# Shaping a minibinder for a Shewanella GyrI-like protein

The target is a GyrI-like domain-containing protein from Shewanella.

Target sequence: MKLIHLDDKQIHGLKVRTNNAAEMQPASGKIGPLWQQFHARYGSRLNAGTPVYGVYHEYQSDMHADFSVLAGTTADSLAAASADNAMAEVTLVAGDYLQFSAEGEMPGSVIDLWGRVWAYFASADCPYRRRYLTDFECYPNDSRVEICIGVVG

Starting binder sequence: GKSPFEQVKEYLEELLRYLEENGGDDPDGREKIAMVEELLEYLRENKDNLSDDDLIQILFAFKAVLFERRR

Co-folded model of the target and the binder:
Amino acid sequence: MKLIHLDDKQIHGLKVRTNNAAEMQPASGKIGPLWQQFHARYGSRLNAGTPVYGVYHEYQSDMHADFSVLAGTTADSLAAASADNAMAEVTLVAGDYLQFSAEGEMPGSVIDLWGRVWAYFASADCPYRRRYLTDFECYPNDSRVEICIGVVG
Amino acid sequence: GKSPFEQVKEYLEELLRYLEENGGDDPDGREKIAMVEELLEYLRENKDNLSDDDLIQILFAFKAVLFERRR
């Protein structure tokens, strides 16, 4: 885990609006279909070195209310699809982030990584507070995941 | 209502049944089955150490891995 400062970065893809209760129900969950649609629409434009992002943003307040999820990649990777009117975009908001990373076979590596993220923020000694502007997962390749959580501290 | 742990566990059990009935005979379906089984085992082993927020975010990331890359 390390504290990093990021500049604004634009991510393009597909977006849904959801909440935790909806996502725990197979009939109302939107995150699964989001990723399926992203792959179906843009997957042929991605190669092994193309980073894939899952971006949590547009929080109504925090993670316990409504928020948006964008499945996407860098603008350069989707340049040939620029005329696609279904394409959405999000800016990863400039600021301080805590970056957690793992390497290994998925889903085990990403499951373990999220467990470490929540253990860190659940600690009574955690000196950071979450911003709830943009938080994201980045998959730079098939064996590495990075989770960046926007913070103030 | 049911706890978030019970809701996520039931979601995964239902997904597992669906995959076993509809995809268990091919390599991609078997890989997805193995992934769901891995998460169910993780939840069982960590039941007392996972907050509601942990469970939900793990489910979101799991959906990303299961449904997007390589499938």

All structures and binding outcomes here are computed predictions; none has been measured.

## 1. Gln7→Leu + Glu38→Thr

This candidate ranks worse than the starting design and is set aside. Originally, Gln7 in the binder's first helix rests against target Met24, while Glu38 in its second helix grazes target Pro107 and Gly108. The altered binder cannot be placed reliably, so contacts cannot tell us which substitution is responsible.

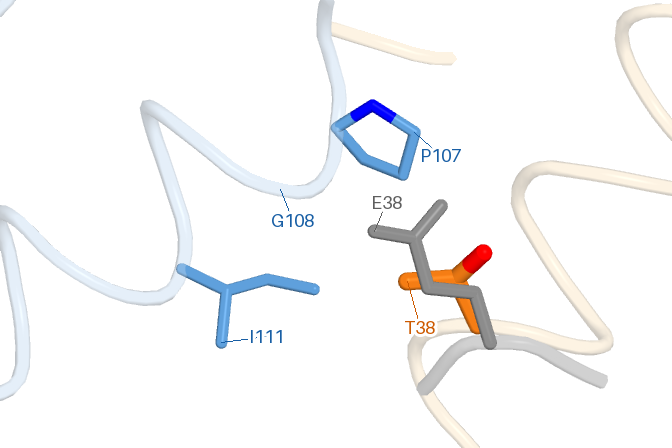
Glu38→Thr near target Pro107, Gly108 and Ile111, with the old side chain gray, the new one orange and target residues blue. In every panel, a dashed line is a polar contact in that particular model; the text counts only contacts that most of the models share.

## 2. Phe67→Tyr + Glu68→Met

Predicted binding is greatly improved, making this the parent sequence on which further substitutions are built. At the end of the binder's third helix, Tyr67 keeps phenylalanine's contacts with target Trp35 and Gln36. In the tail beyond, Glu68 lay against target Trp35 and Phe38, whereas Met68 reaches target Val52, Met106, Tyr139 and Asp142.

Methionine plausibly suits this largely nonpolar patch, and binder Arg70 also gains hydrogen bonds to target Tyr139 and Asp142. The credit belongs to the substitutions as a pair.

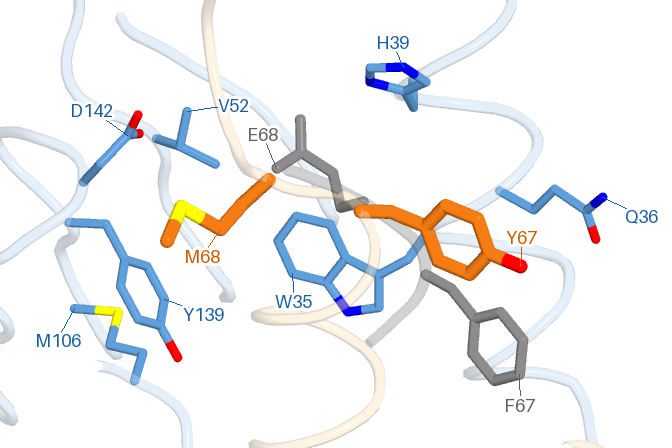
Phe67→Tyr + Glu68→Met among target Trp35, Gln36, Val52, Met106 and Tyr139.

## 3. Gln7→Ile + Arg70→Leu

The pair comes out far behind in the prediction and is dropped. Ile7 still meets target Met24. Arg70, however, had a salt bridge to target Asp142 and hydrogen bonds to the target backbone at Thr50, Tyr139 and Asn141, while Leu70 finds no lasting contact. Losing this polar anchor is the likelier cause, though position 7 may contribute.

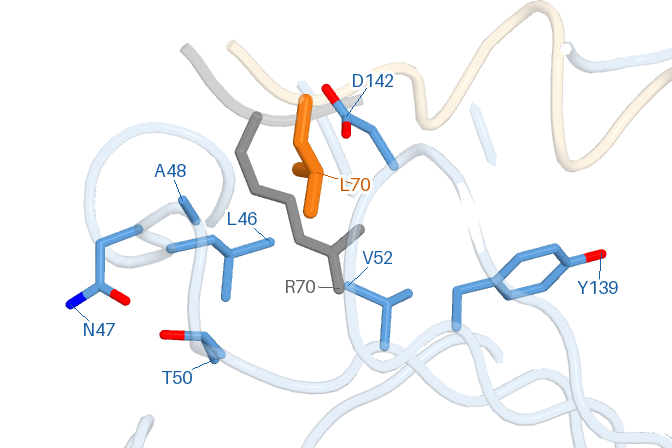
Arg70→Leu beside target Leu46, Thr50, Tyr139 and Asp142.

## 4. Ala64→Lys

This substitution is predicted to diminish binding sharply, so alanine stays. In the parent sequence, Ala64 on the third helix tucks against target Trp35 and Tyr139; with lysine, no dependable binding arrangement emerges. A long, charged side chain probably cannot fit against those rings.

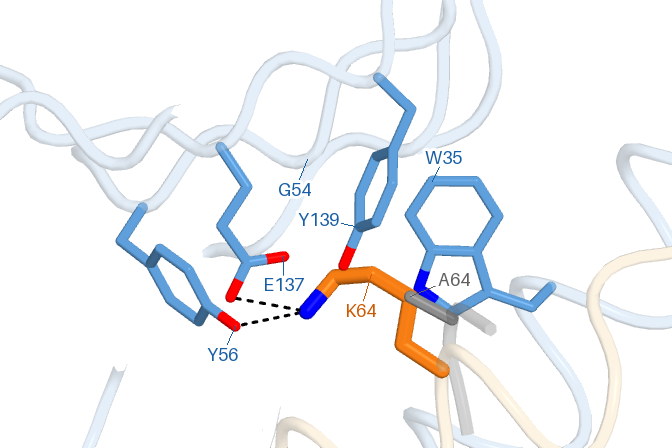
Ala64→Lys near target Trp35, Tyr56, Glu137 and Tyr139.

## 5. Ile56→Met + Ala61→Ser

The candidate ranks better, and both third-helix substitutions carry forward. Met56 touches target Asn20 and Met24, as isoleucine did. Ala61 only brushed its surroundings, but Ser61 contacts target Val110 and hydrogen-bonds to target Trp114 and Glu137. A small hydroxyl satisfying polar partners could explain the gain despite hydrogen bonds lost elsewhere, although its effect is not isolated.

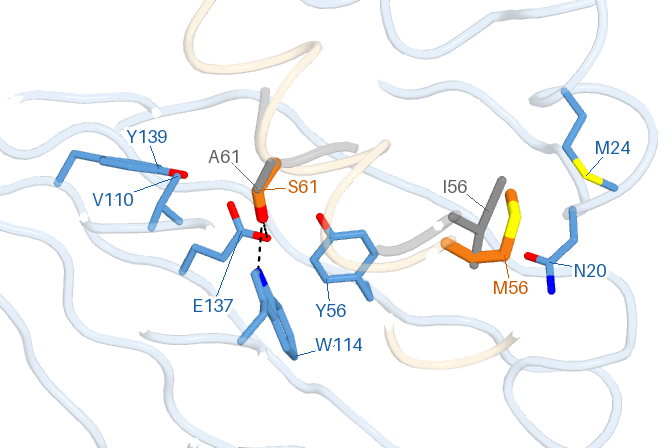
Ile56→Met + Ala61→Ser with target Asn20, Met24, Val110, Trp114 and Glu137.

## 6. Phe60→His

Histidine is predicted to boost binding and joins the parent sequence. Midway along the third helix, it preserves phenylalanine's contacts with target Glu23, Ile31, Tyr56 and Phe67 and adds a hydrogen bond to target Asn20. The site appears to reward a ring with a polar edge. Elsewhere, binder Glu38 gains a hydrogen bond to the backbone of target Gly108.

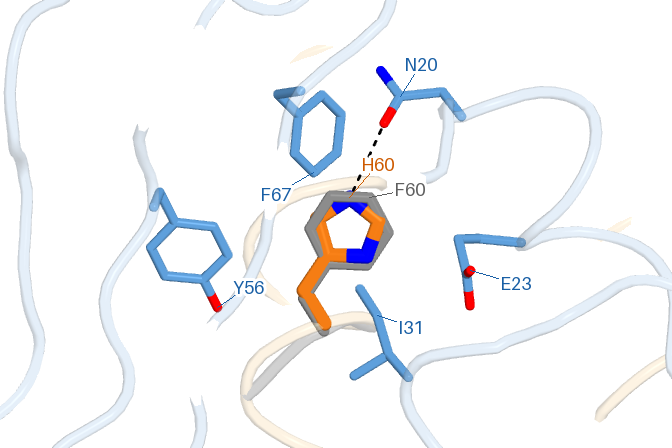
Phe60→His among target Asn20, Glu23, Ile31, Tyr56 and Phe67.

## 7. Ile58→Leu

Predicted binding is essentially unchanged, and isoleucine remains. Either side chain reaches from the third helix to target Ile111, but leucine exchanges target Trp114 for Trp118. One hydrophobic contact seems to stand in for another.

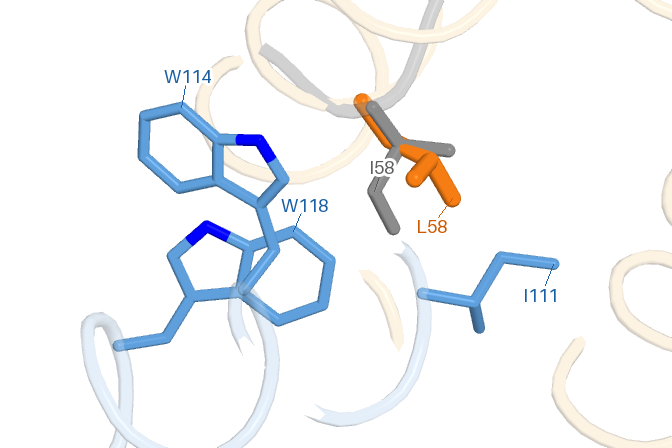
Ile58→Leu beside target Ile111, Trp114 and Trp118.

## 8. Glu38→Thr

On its own, this substitution ranks about level with the parent sequence and is not kept. Threonine retains contact with target Pro107 but gives up the hydrogen bond to target Gly108, which therefore seems dispensable. That casts suspicion on Gln7→Leu in the first candidate, though the surrounding sequence has since changed.

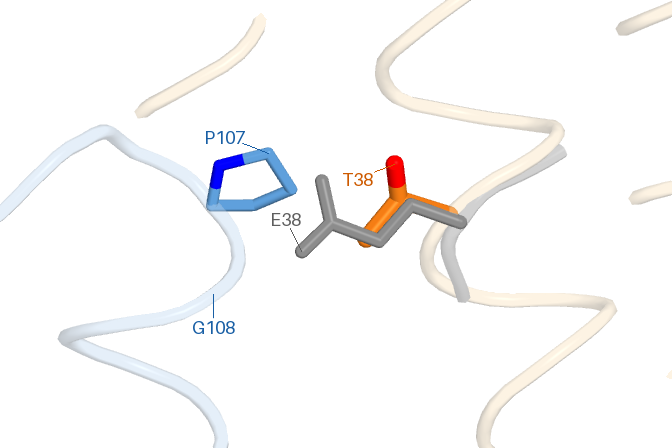
Glu38→Thr next to target Pro107 and Gly108.

## 9. Ile58→Leu + Tyr67→Gln

The prediction hardly moves, so the parent sequence stands. Leu58 again shifts toward target Trp118. Gln67 loses tyrosine's contact with target Gly32 yet still lies against target Trp35 and Gln36, suggesting that an aromatic ring is optional here.

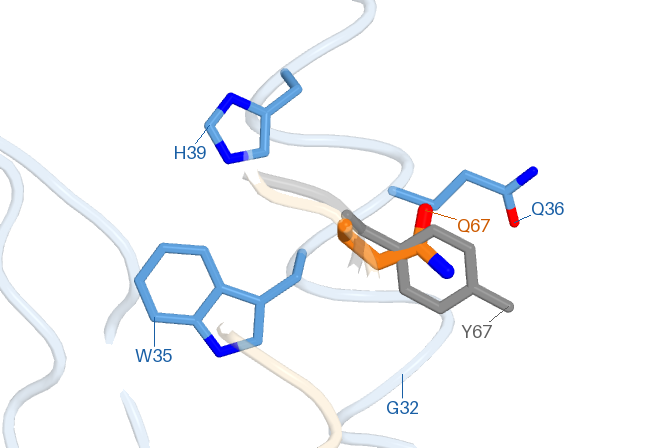
Tyr67→Gln near target Gly32, Trp35, Gln36 and His39.

## 10. Val8→Leu + Glu38→Met

Predicted binding is greatly reduced, and neither is retained. Leu8 still touches target Met24, and Met38 keeps target Pro107 while losing the Gly108 hydrogen bond, a loss tolerated with threonine. Meanwhile, binder Pro4 and Tyr11 lose contact with target Met24 and Gln25, respectively. The bulkier leucine may displace the first helix, but methionine cannot be ruled out.

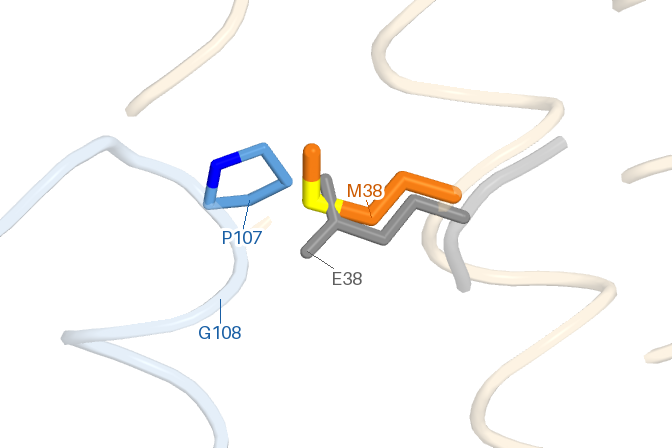
Glu38→Met beside target Pro107 and Gly108.

## 11. Gln57→Asn + Ile58→Leu

This candidate roughly ties in the prediction and is not adopted. Gln57 spanned target Met63, Trp114 and Trp118; the shorter asparagine reaches only Trp114. Leu58 adds target Trp118 to isoleucine's contacts. The changes may offset each other, or each may matter little.

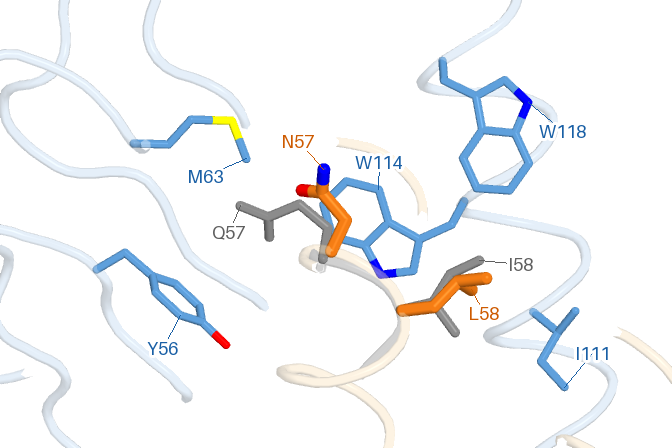
Gln57→Asn + Ile58→Leu with target Met63, Ile111, Trp114 and Trp118.

## 12. Glu38→Trp + Gln57→Lys

Together these rank worse, leaving the parent sequence in place. Trp38 spreads over target Pro107, Gly108 and Ile111 without glutamate's hydrogen bond, and Lys57 loses target Met63. Binder Leu39, Asp54 and Ile58 also shed contacts. Tryptophan may crowd its neighbors, or lysine's charge may be poorly accommodated; the pair does not separate these possibilities.

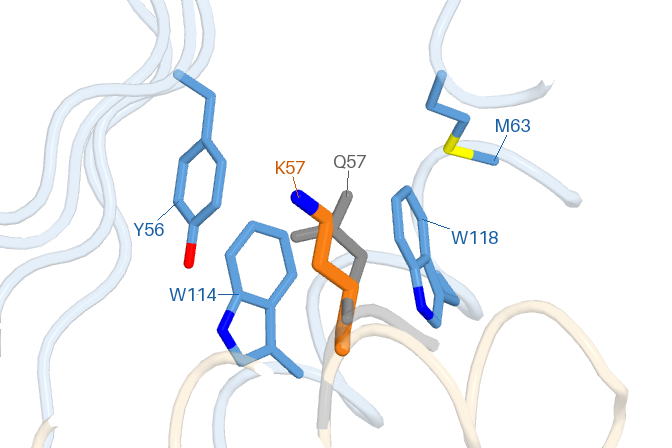
Gln57→Lys near target Tyr56, Met63, Trp114 and Trp118.

## 13. Arg69→Pro

Proline comes out ahead in the prediction and carries forward. Arg69 in the binder's tail only skimmed target His39 and Asp142, whereas Pro69 nestles against target Phe38, His39, Gly43 and Leu46.

Proline restricts the backbone and may steer the tail into a better fit. Binder Tyr67 gains a backbone hydrogen bond to target His39, and binder Arg71 takes over from Arg70 in bonding to the backbone of target Thr50.

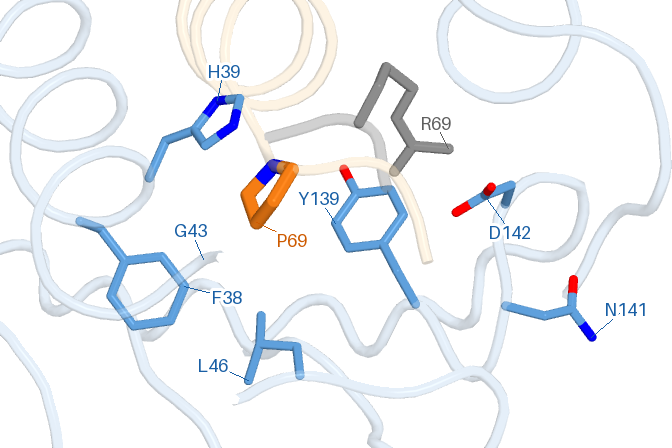
Arg69→Pro among target Phe38, His39, Gly43, Leu46 and Asp142.

## 14. Asp54→Gln + Ile58→Leu

Predicted binding holds about steady, and the pair is left out. Gln54 leans on target Trp118 just as aspartate did. Binder Leu58, Leu50 and Gln57 gain contacts with that tryptophan while binder Ser51 lets go of it, apparently an even trade.

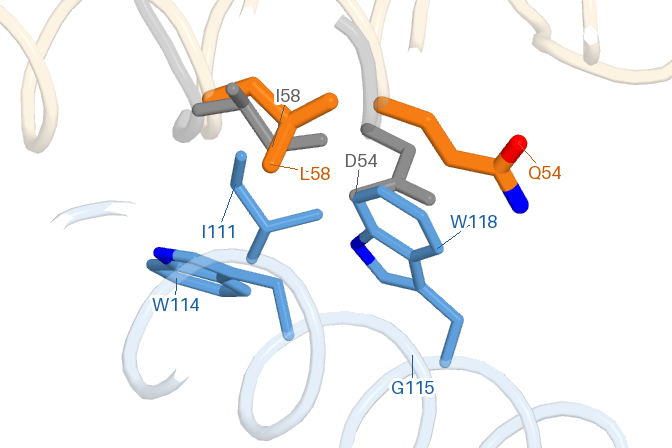
Asp54→Gln + Ile58→Leu beside target Ile111, Trp114, Gly115 and Trp118.

## 15. Glu38→Val + Asp53→Gly

The ranking is much the same, so the parent sequence is retained. Val38 keeps target Pro107 without the Gly108 hydrogen bond. Early in the third helix, Asp53 contacted target Met63, His64 and Trp118 and hydrogen-bonded to His64; glycine scarcely reaches them. Contacts alone do not explain why this costs so little.

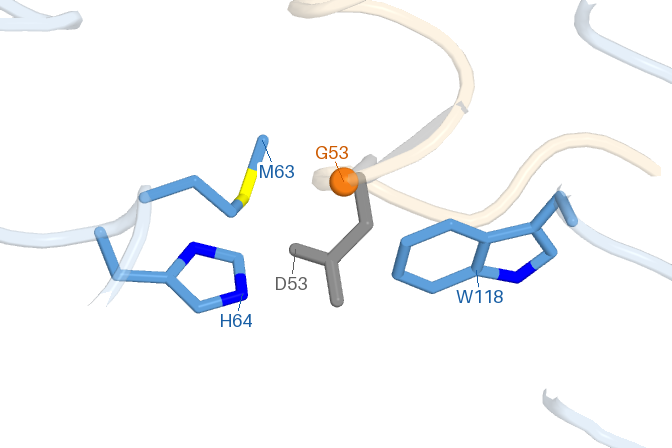
Asp53→Gly near target Met63, His64 and Trp118.

## 16. Leu59→Met + Arg71→Lys

This candidate ranks far worse and is discarded. Leu59 only grazed target Glu23, and Met59 has no consistent target partner. Arg71 hydrogen-bonded to the target backbone at Thr50, Tyr139 and Asn141, whereas Lys71 merely touches target Ala48.

Lysine preserves the charge but lacks arginine's branched array of hydrogen-bond donors, a likely reason for the drop. An effect from Met59 remains possible.

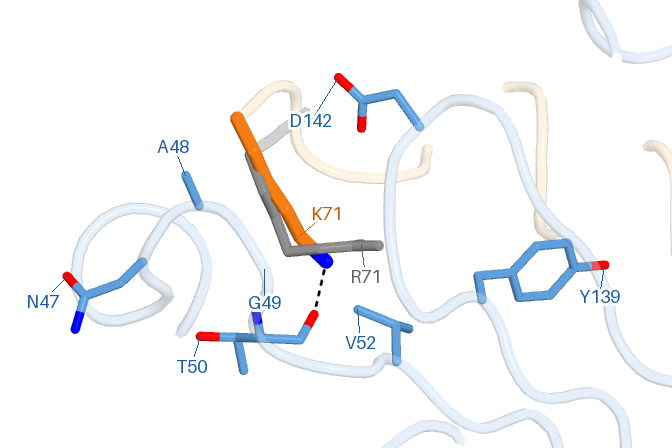
Arg71→Lys beside target Ala48, Thr50, Val52, Tyr139 and Asp142.

## The resulting design

The best design is candidate 13, which ranks far better than the start. It carries Ile56→Met + Phe60→His + Ala61→Ser + Phe67→Tyr + Glu68→Met + Arg69→Pro.

Final binder sequence: GKSPFEQVKEYLEELLRYLEENGGDDPDGREKIAMVEELLEYLRENKDNLSDDDLMQILHSFKAVLYMPRR

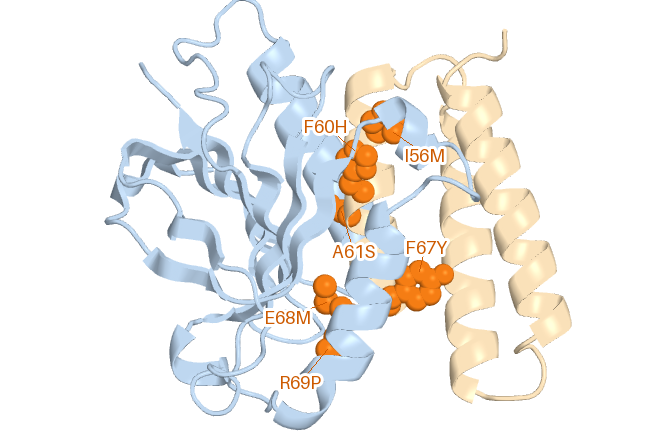
The final complex, with the target pale blue, the binder pale orange and side chains that differ from the start as orange spheres.

## What this target wants from a binder

The predictions favor an interface carried by the binder's third helix and tail. Along the helix, they favor histidine at 60, combining ring packing with a hydrogen bond to target Asn20, and a small residue at 64 against target Trp35. Ser61, which arrived with Met56, offers a compact polar partner for target Trp114 and Glu137. Binder Lys63 forms a salt bridge with target Glu23, though it was never varied.

In the tail, the predictions favor nonpolar Met68, introduced with Tyr67, then proline at 69 and an arginine that can hydrogen-bond to the target backbone at Thr50, Tyr139 and Asn141. Arg71 fills that role in the final design.

Binder positions 38, 53, 54, 57, 58 and 67 tolerate some substitutions with little predicted effect. The clearest thing to avoid is a long, charged residue at 64. On the less certain evidence of paired substitutions, the predictions also disfavor replacing the anchoring arginine, placing leucine or isoleucine at 7, enlarging Val8, and combining tryptophan at 38 with lysine at 57.